Mutating a minibinder against a Eubacteriales NAD(+) diphosphatase

The starting design was a 94-residue helical minibinder that sat against an NAD(+) diphosphatase from Eubacteriales, mainly through its third helix. Nobody measured binding here, so every structure and outcome below is a computed prediction.

Target sequence: MPVVEVLVVNEFNEILLLKQNYISEKKWTVVSGYMVEGETVEEAVAREVKEETGQIVYRCQYVSSYYFEPKQLIMIGFIAFVKKSQFADSDEVDDLKWYKIDEVEEVIARENNCSGMHFDMCKHFLENTII

Starting binder: MTEEEVNEIREKLFDLVASGPENLEELIERAREYVKILAEALEKAKDNPKLRKELVNSFIFSAFPLASQLLENGMSKEEVKEIFKGAVEAIKKQ

Predicted complex (target, then binder):
């Protein structure tokens, strides 16, 4: 099953990052999750964002699809736009935090993780749309 | 200009970008209003670098839904850039 990978952005231009209940990883990741049968990719994006964070997606934008070889996964990358709201409790997530965009590079996971690459692709995509 | 005023402006800008468009003409009007509100806010904040930076940080991510919708409704990239030109120029002044 393909995985949706979601850069969540709020009206303050903050990026939502999260930590999983894994012990050794000190870096932050974007929202991600497997698609389930009977949903569109856009429905999977909204569902995963809401389930893991409590945020409500009002618009999402497809960015790119790619093969993430370290985990042998097909990734479908999106930007999701939300109005900043309180986080939902989740047993699977250790922490949720909004980061200003210029803080993301210092904290985002890159080794054996696609979050950093997805962040780079999203920035490039947005800059080429308006500028 | 105060932090509270910046937050009110941010809410107005969000309302413009979050609403579903009814047609291309309404979408153009929302984009022009967005540009006007942002440019005026940047001018009012010109003597407060912290508040101005907060407003500038919104540019790429908060304007994108409007720009994307304009393109999806048949506007050319050149036309979209012209609509947002005032905001881009106001950002570059500082």
């Amino acid at each position: 099953m393909p995985v949706v990978e979601v850069l969540v952005v709020n009206e303050f231009n903050e990026i939502l990052l999260l930590k999983q209940n894994y012990i050794s990883e000190k870096k932050w990741t974007v929202v991600s999750g497997y698609m389930v049968e009977g949903e569109t990719v856009e429905e999977a994006v909204a569902r995963e964002v809401k389930e893991e964070t409590g945020q409500i997606v009002y618009r999402c934008q497809y960015v790119s699809s790619y093969y993430f070889e370290p985990k042998q996964l097909i990734m479908i990358g999106f930007i999701a736009f939300v109005k900043k709201s309180q986080f939902a409790d989740s047993d699977e997530v250790d922490d949720l935090k909004w980061y200003k965009i210029d803080e993301v590079e210092e904290v985002i996971a890159r080794e054996n993780n696609c979050s950093g690459m997805h962040f780079d692709m999203c920035k490039h995509f947005l800059e080429n749309t308006i500028i | 200009m105060t932090e509270e005023e910046v937050n009110e402006i941010r809410e107005k800008l969000f309302d413009l970008v979050a609403s579903g468009p009814e047609n291309l003409e309404e979408l153009i009007e929302r984009a022009r209003e967005y540009v006007k509100i942002l440019a005026e806010a940047l001018e009012k904040a010109k003597d407060n670098p912290k508040l101005r930076k907060e407003l500038v940080n919104s540019f790429i991510f908060s304007a994108f839904p409007l720009a994307s919708q304009l393109l999806e409704n048949g506007m050319s990239k050149e036309e979209v850039k012209e609509i947002f030109k005032g905001a881009v120029e106001a950002i570059k002044k500082q």

On binder helix 3, Phe61 lay among the target's Val9, Ile15, Ile101 and Leu126, while Phe64 met the target's Gln61, Phe81, Phe125, Leu126 and Thr129. Binder Phe59 and Ala67 rested against target Ile130. Binder Asn57 and Ser58 made backbone hydrogen bonds with target Asn13, and binder Glu72 formed a salt bridge with target Arg59. From helix 1, Phe14 leaned on the target's Glu11, Tyr58 and Lys83.

Each mutant was compared with the parent sequence, meaning the best binder up to that point.

1. Compared with the parent sequence, the binder carrying Val17Ala and Ser58Gln showed essentially no change in predicted affinity. Val17 had only grazed target Tyr58, so alanine gave up little. Gln58 still hydrogen-bonded to target Asn13, as the serine had through a backbone bond. Neither mutation was kept.

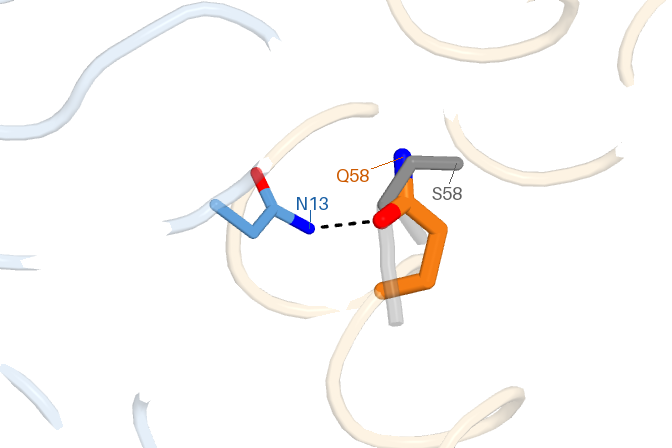
Ser58Gln beside target Asn13, with the old side chain in gray, the new one in orange and the target residue in blue. Only one of the repeated predictions is pictured each time, with dashes for its possible hydrogen bonds; the text counts only contacts that most of the models share.

2. With Ser58Asn included, the binder was predicted to track the parent sequence closely. Asparagine rested against target Asn13 without the backbone hydrogen bond, and binder Ile60 picked up target Ile131. The loss and gain may have offset each other, and the parent stayed as it was.

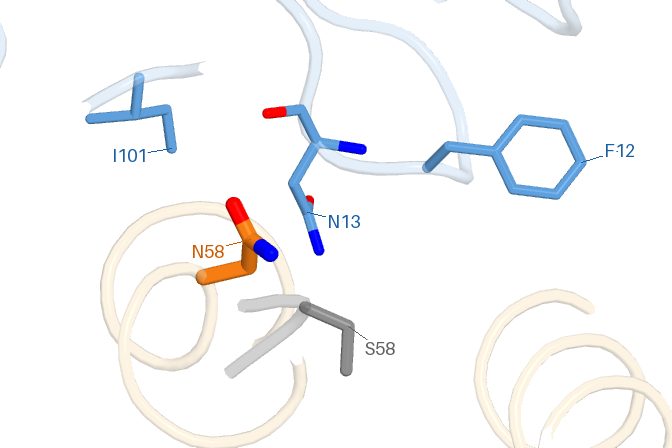
Ser58Asn with target Phe12, Asn13 and Ile101.

3. Bottom line on Lys53Arg with Ser58Val: predicted binding was about the same. Arginine turned a faint contact with target Asp102 into a salt bridge, while valine traded the hydrogen bond to target Asn13 for simple packing. A like-charge pairing between binder Glu11 and target Glu11 also disappeared. The better charge matching brought no net benefit, and the pair was dropped.

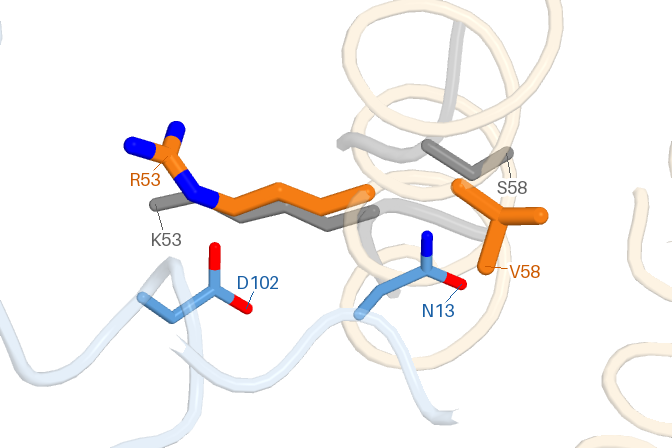
Lys53Arg and Ser58Val with target Asn13 and Asp102, the old binder overlaid on the new pose.

4. In the presence of Ile28Lys and Ser58Ile, modelled binding appeared unaffected. Position 28, on helix 2, had no lasting contact with the target as either residue. Ile58 only brushed target Asn13, which suggested that this parent did not depend much on the hydrogen bond at position 58. Neither was carried forward.

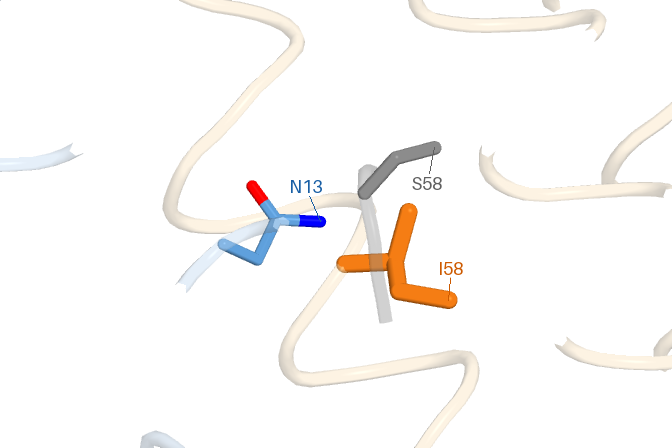
Ser58Ile next to target Asn13.

5. The Ala63His form of the binder was predicted to grip the target about as tightly as the parent sequence. The larger histidine made fuller contact with target Ile130, but binder Phe59 lost its hold on that same residue. One contact seemed simply to replace another, and Ala63 stayed.

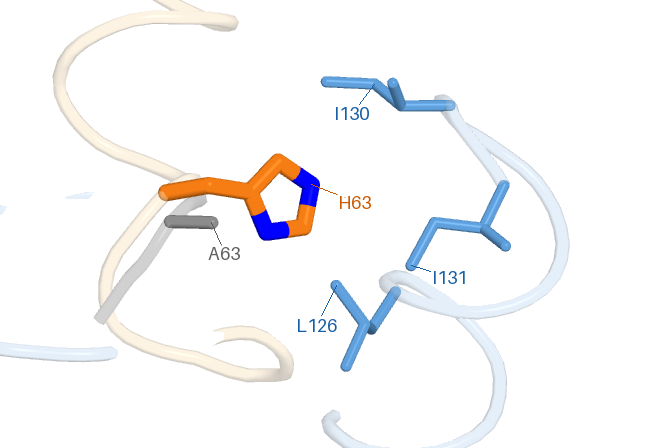
Ala63His with target Leu126, Ile130 and Ile131.

6. Phe61Leu, going by the prediction, probably made no difference to binding. Leucine kept the target's Val9 and Leu126, lost its Ile15 and Ile101, and reached its Asn13. A smaller nonpolar side chain apparently served this greasy patch adequately, but Phe61 was retained.

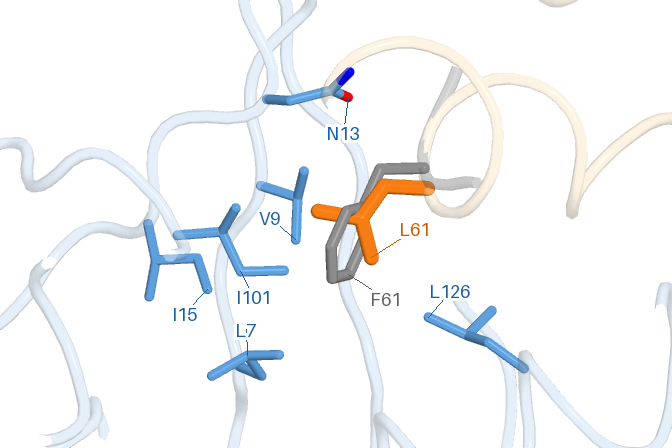
Phe61Leu among target Leu7, Val9, Asn13, Ile15, Ile101 and Leu126.

7. Compared with the parent sequence, the binder carrying Phe14Met and Gly20Glu showed a large gain in predicted affinity. Where Phe14 had touched the target's Glu11, Tyr58 and Lys83, the flexible methionine lay along its Glu11, Phe12 and Asn13. Glu20, in a binder loop, made no stable contact.

Other contacts shifted too. Binder Ala18 met target Glu11 and the like-charge pairing of the two Glu11 residues vanished, although binder Glu54 came up against the similarly charged target Asp102. Binder Arg10 left target Phe12, and binder Pro65 left target Arg59. Better seating of helix 1 may have explained the gain, but neither mutation was tested alone. Both entered the parent sequence.

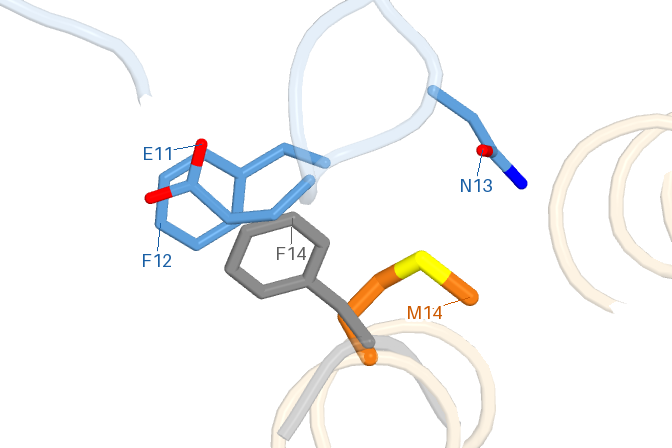
Phe14Met with target Glu11, Phe12 and Asn13, the old binder overlaid on the new pose.

8. With Ser62Gln and Ala63Met included, the binder was expected to underperform the parent sequence by a wide margin. Ser62 had hydrogen-bonded to target Asn13, whereas glutamine merely lay against it. Met63 touched target Ile130, as alanine already did in this parent. Binder Ala18 lost target Glu11, and binder Ile60 lost target Glu127. The missing hydrogen bond or the extra bulk could have been responsible, and both mutations were discarded.

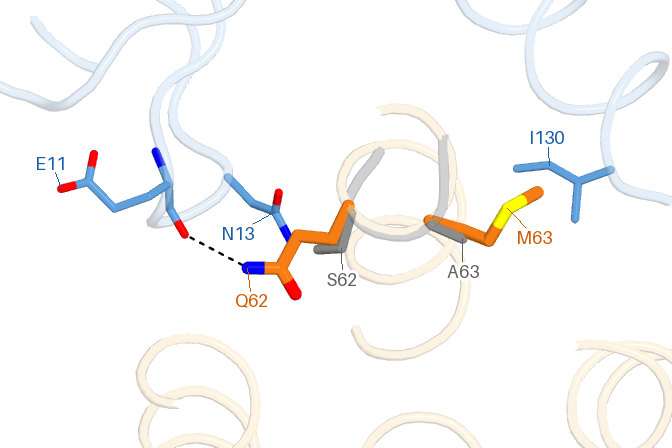
Ser62Gln and Ala63Met with target Glu11, Asn13 and Ile130.

9. Bottom line on Val17Asn with Ser58Asn: predicted binding improved. Asn17 made only glancing contact with target Glu11. Asn58 kept the backbone hydrogen bond to target Asn13 and added a bond to target Asp102, a natural partner for an amide. Binder Phe61 gained target Ile15, while binder Asn57 let go of target Ile101 and Asp102, and binder Ala18 left target Glu11. Ser58Asn alone had been neutral in the earlier parent, so the benefit may have needed Asn17 or the new background. Both mutations were carried forward.

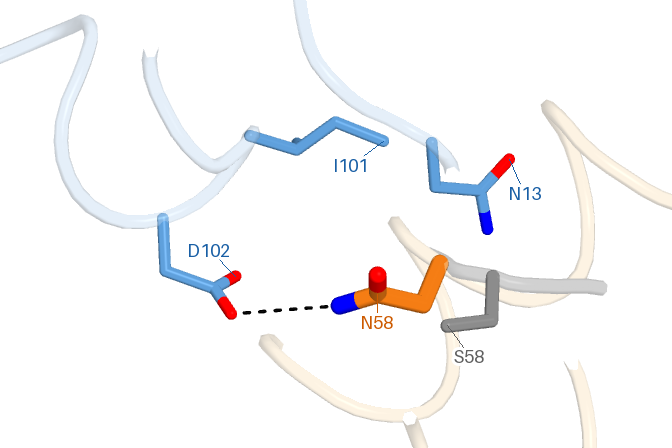
Ser58Asn with target Asn13, Ile101 and Asp102.

10. In the presence of Ile60Val, computed binding appeared unchanged. Valine held the same target residues, Leu126, Glu127 and Ile131, and also reached Ile130. Either branched nonpolar side chain seemed to suit this end of the target, and the parent kept Ile60.

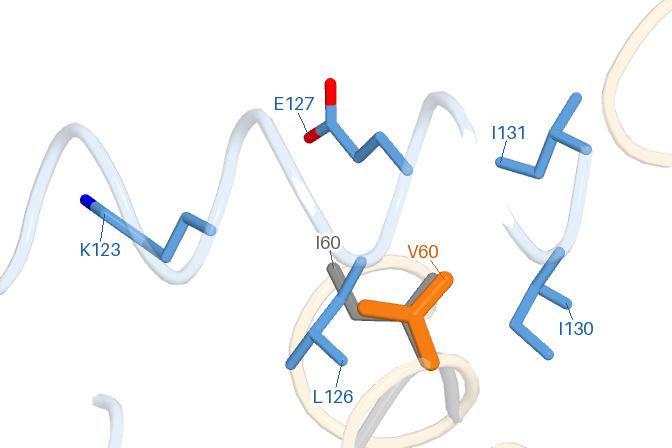
Ile60Val with target Lys123, Leu126, Glu127, Ile130 and Ile131.

11. The Lys92Glu form of the binder was predicted to grip the target less tightly. This helix 4 position only skimmed target Ile131 before and after, and binder Asn57 actually regained target Ile101 and Asp102, so the contacts did not explain the loss. A negative charge may have been unwelcome near the target's C-terminus. Lys92 stayed.

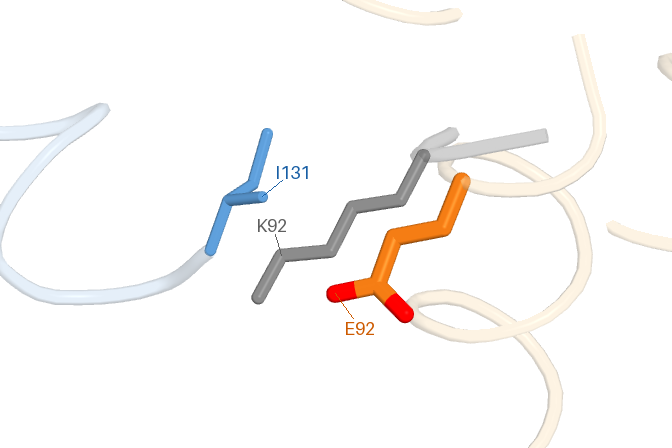
Lys92Glu near target Ile131.

12. Val56Leu with Glu72Arg probably impaired binding, and the predicted loss was large. Position 56 remained at the fringe of target Ile131. At position 72, however, the salt bridge with target Arg59 gave way to two positive charges side by side. Binder Ile60 swapped target Ile131 for Lys123, and binder Phe61 and Phe64 gained target Phe119 and Arg59, respectively. The charge reversal looked the likelier cause, though it was not isolated. The pair was rejected.

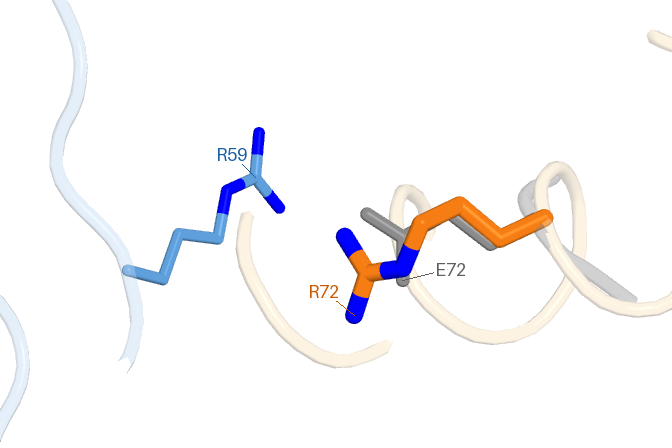
Glu72Arg opposite target Arg59.

13. Compared with the parent sequence, the binder carrying Ser62Thr showed a gain in predicted affinity. Threonine preserved the hydrogen bond to target Asn13 that glutamine had lost in mutant 8. Binder Ala18 gained target Phe12 and binder Asn57 recovered target Ile101 and Asp102, while binder Phe61 and Phe64 lost target Ile15 and Ile130, respectively. Keeping a short hydroxyl side chain while adding a methyl group may have settled the fit. Thr62 joined the parent sequence.

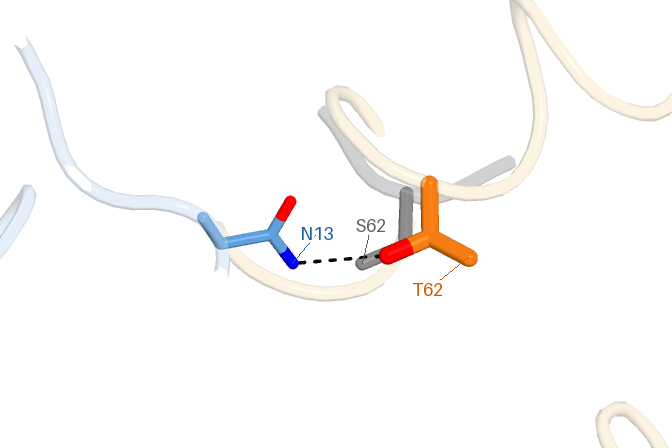
Ser62Thr beside target Asn13.

14. With Glu20Asp and Phe61Tyr included, the binder was predicted to fall short of the parent sequence. Glu20 by now formed a salt bridge with target Lys83, and aspartate kept it. Tyr61 occupied much the same patch as phenylalanine, exchanging target Lys123 for Ile15. Binder Phe59 lost target Ile131, and target Ile130 lost binder Ile60 but gained binder Phe64. A hydroxyl in nonpolar surroundings could have been costly, although the shorter acid could not be ruled out. Neither was kept.

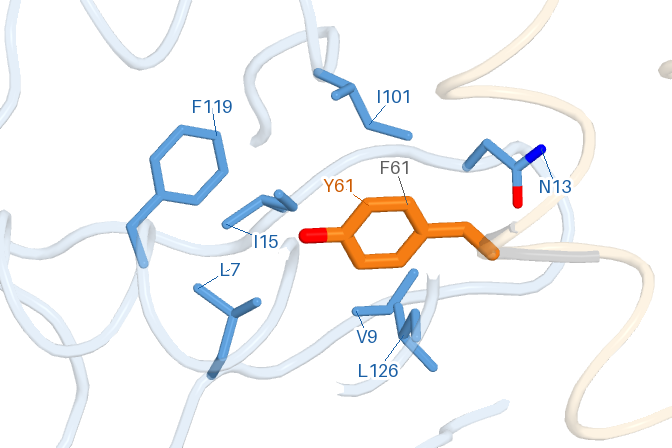
Phe61Tyr among target Leu7, Val9, Asn13, Ile15, Ile101, Phe119 and Leu126.

15. Bottom line on Glu54Asn with Phe59Trp: predicted binding was much poorer. Asn54 removed a like-charge pairing with target Asp102, which would ordinarily help, but Trp59 held only target Ile130 where phenylalanine had also held Ile131. Binder Asn58 took over target Ile101 and Asp102 from its neighbour Asn57, binder Ala18 lost target Phe12, and binder Arg10 came near the similarly charged target Lys100. The bulkier ring may have unsettled the interface, but the two effects could not be separated. The parent was unchanged.

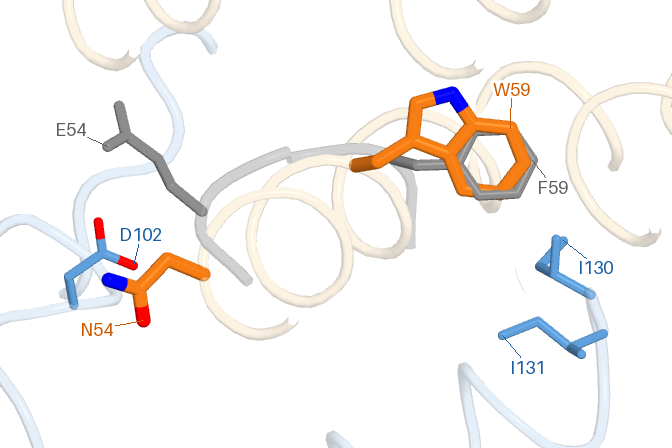
Phe59Trp and Glu54Asn with target Asp102, Ile130 and Ile131.

16. In the presence of Met14Arg and Gln69Arg, modelled binding appeared much the same. Arg14 still lay against target Phe12 and added a salt bridge with target Glu14, but it also sat close to target Lys84, so attraction and repulsion may have cancelled. Position 69 hardly reached target Arg59 either way. Neither mutation was adopted.

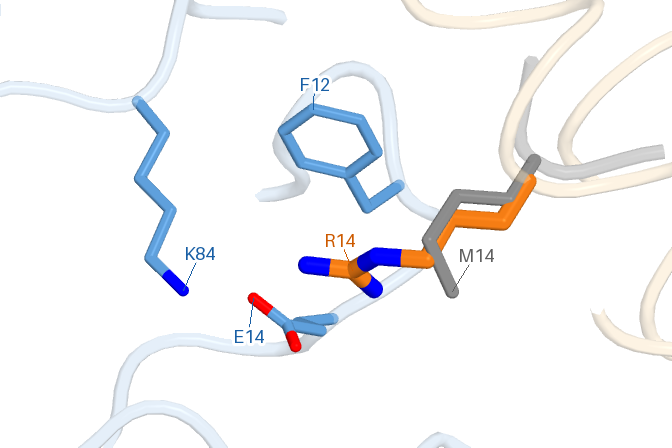
Met14Arg with target Phe12, Glu14 and Lys84.

17. The Phe59His form of the binder was predicted to grip the target far less tightly. Phenylalanine had covered target Ile130 and Ile131, whereas histidine only grazed Ile130. Binder Ile60 lost both isoleucines too, and binder Ala18 lost target Phe12. This single mutation tied the loss to position 59, presumably because a smaller, more polar ring was a poor partner for aliphatic side chains. Phe59 stayed.

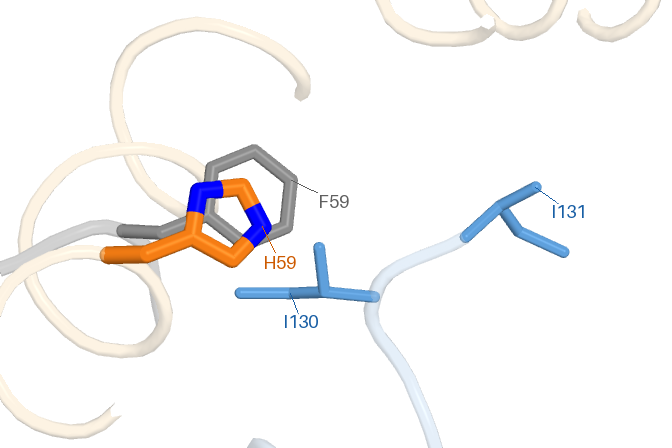
Phe59His with target Ile130 and Ile131.

The best design overall was mutant 13, which carried Phe14Met, Val17Asn, Gly20Glu, Ser58Asn and Ser62Thr. It was predicted to bind far better than the starting design, and its interface was modelled with confidence.

Final binder: MTEEEVNEIREKLMDLNASEPENLEELIERAREYVKILAEALEKAKDNPKLRKELVNNFIFTAFPLASQLLENGMSKEEVKEIFKGAVEAIKKQ

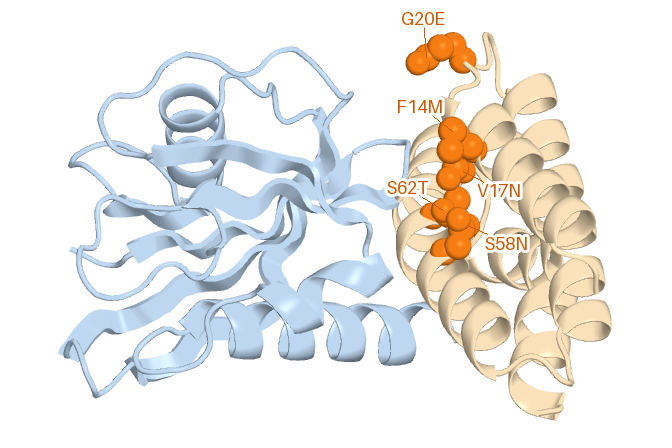
The whole final complex, with the target in pale blue, the binder in pale orange and the side chains that differ from the start as orange spheres.

For this target, the predictions favored a nonpolar core on binder helix 3. That meant Phe59 and Ile60 against target Ile130 and Ile131, Phe61 on the patch around target Val9, Ile101 and Leu126, and the never-mutated Phe64 against target Phe81 and Phe125. Valine at binder position 60 and leucine at 61 were tolerated.

Around that core, they favored threonine at binder position 62 to hydrogen-bond with target Asn13, and acids at 72 and 20 facing target Arg59 and Lys83. A long, flexible side chain at binder position 14 suited target Phe12. Position 58 was permissive in the starting design, and Asn58 with Asn17, like Met14 with Glu20, showed a benefit only as a pair.

The clearest things to avoid in the binder were histidine at 59 and glutamate at 92. On evidence from paired mutations only, the predictions also argued against tryptophan at 59, tyrosine at 61, long side chains at 62 and 63 together, and a positive charge at 72.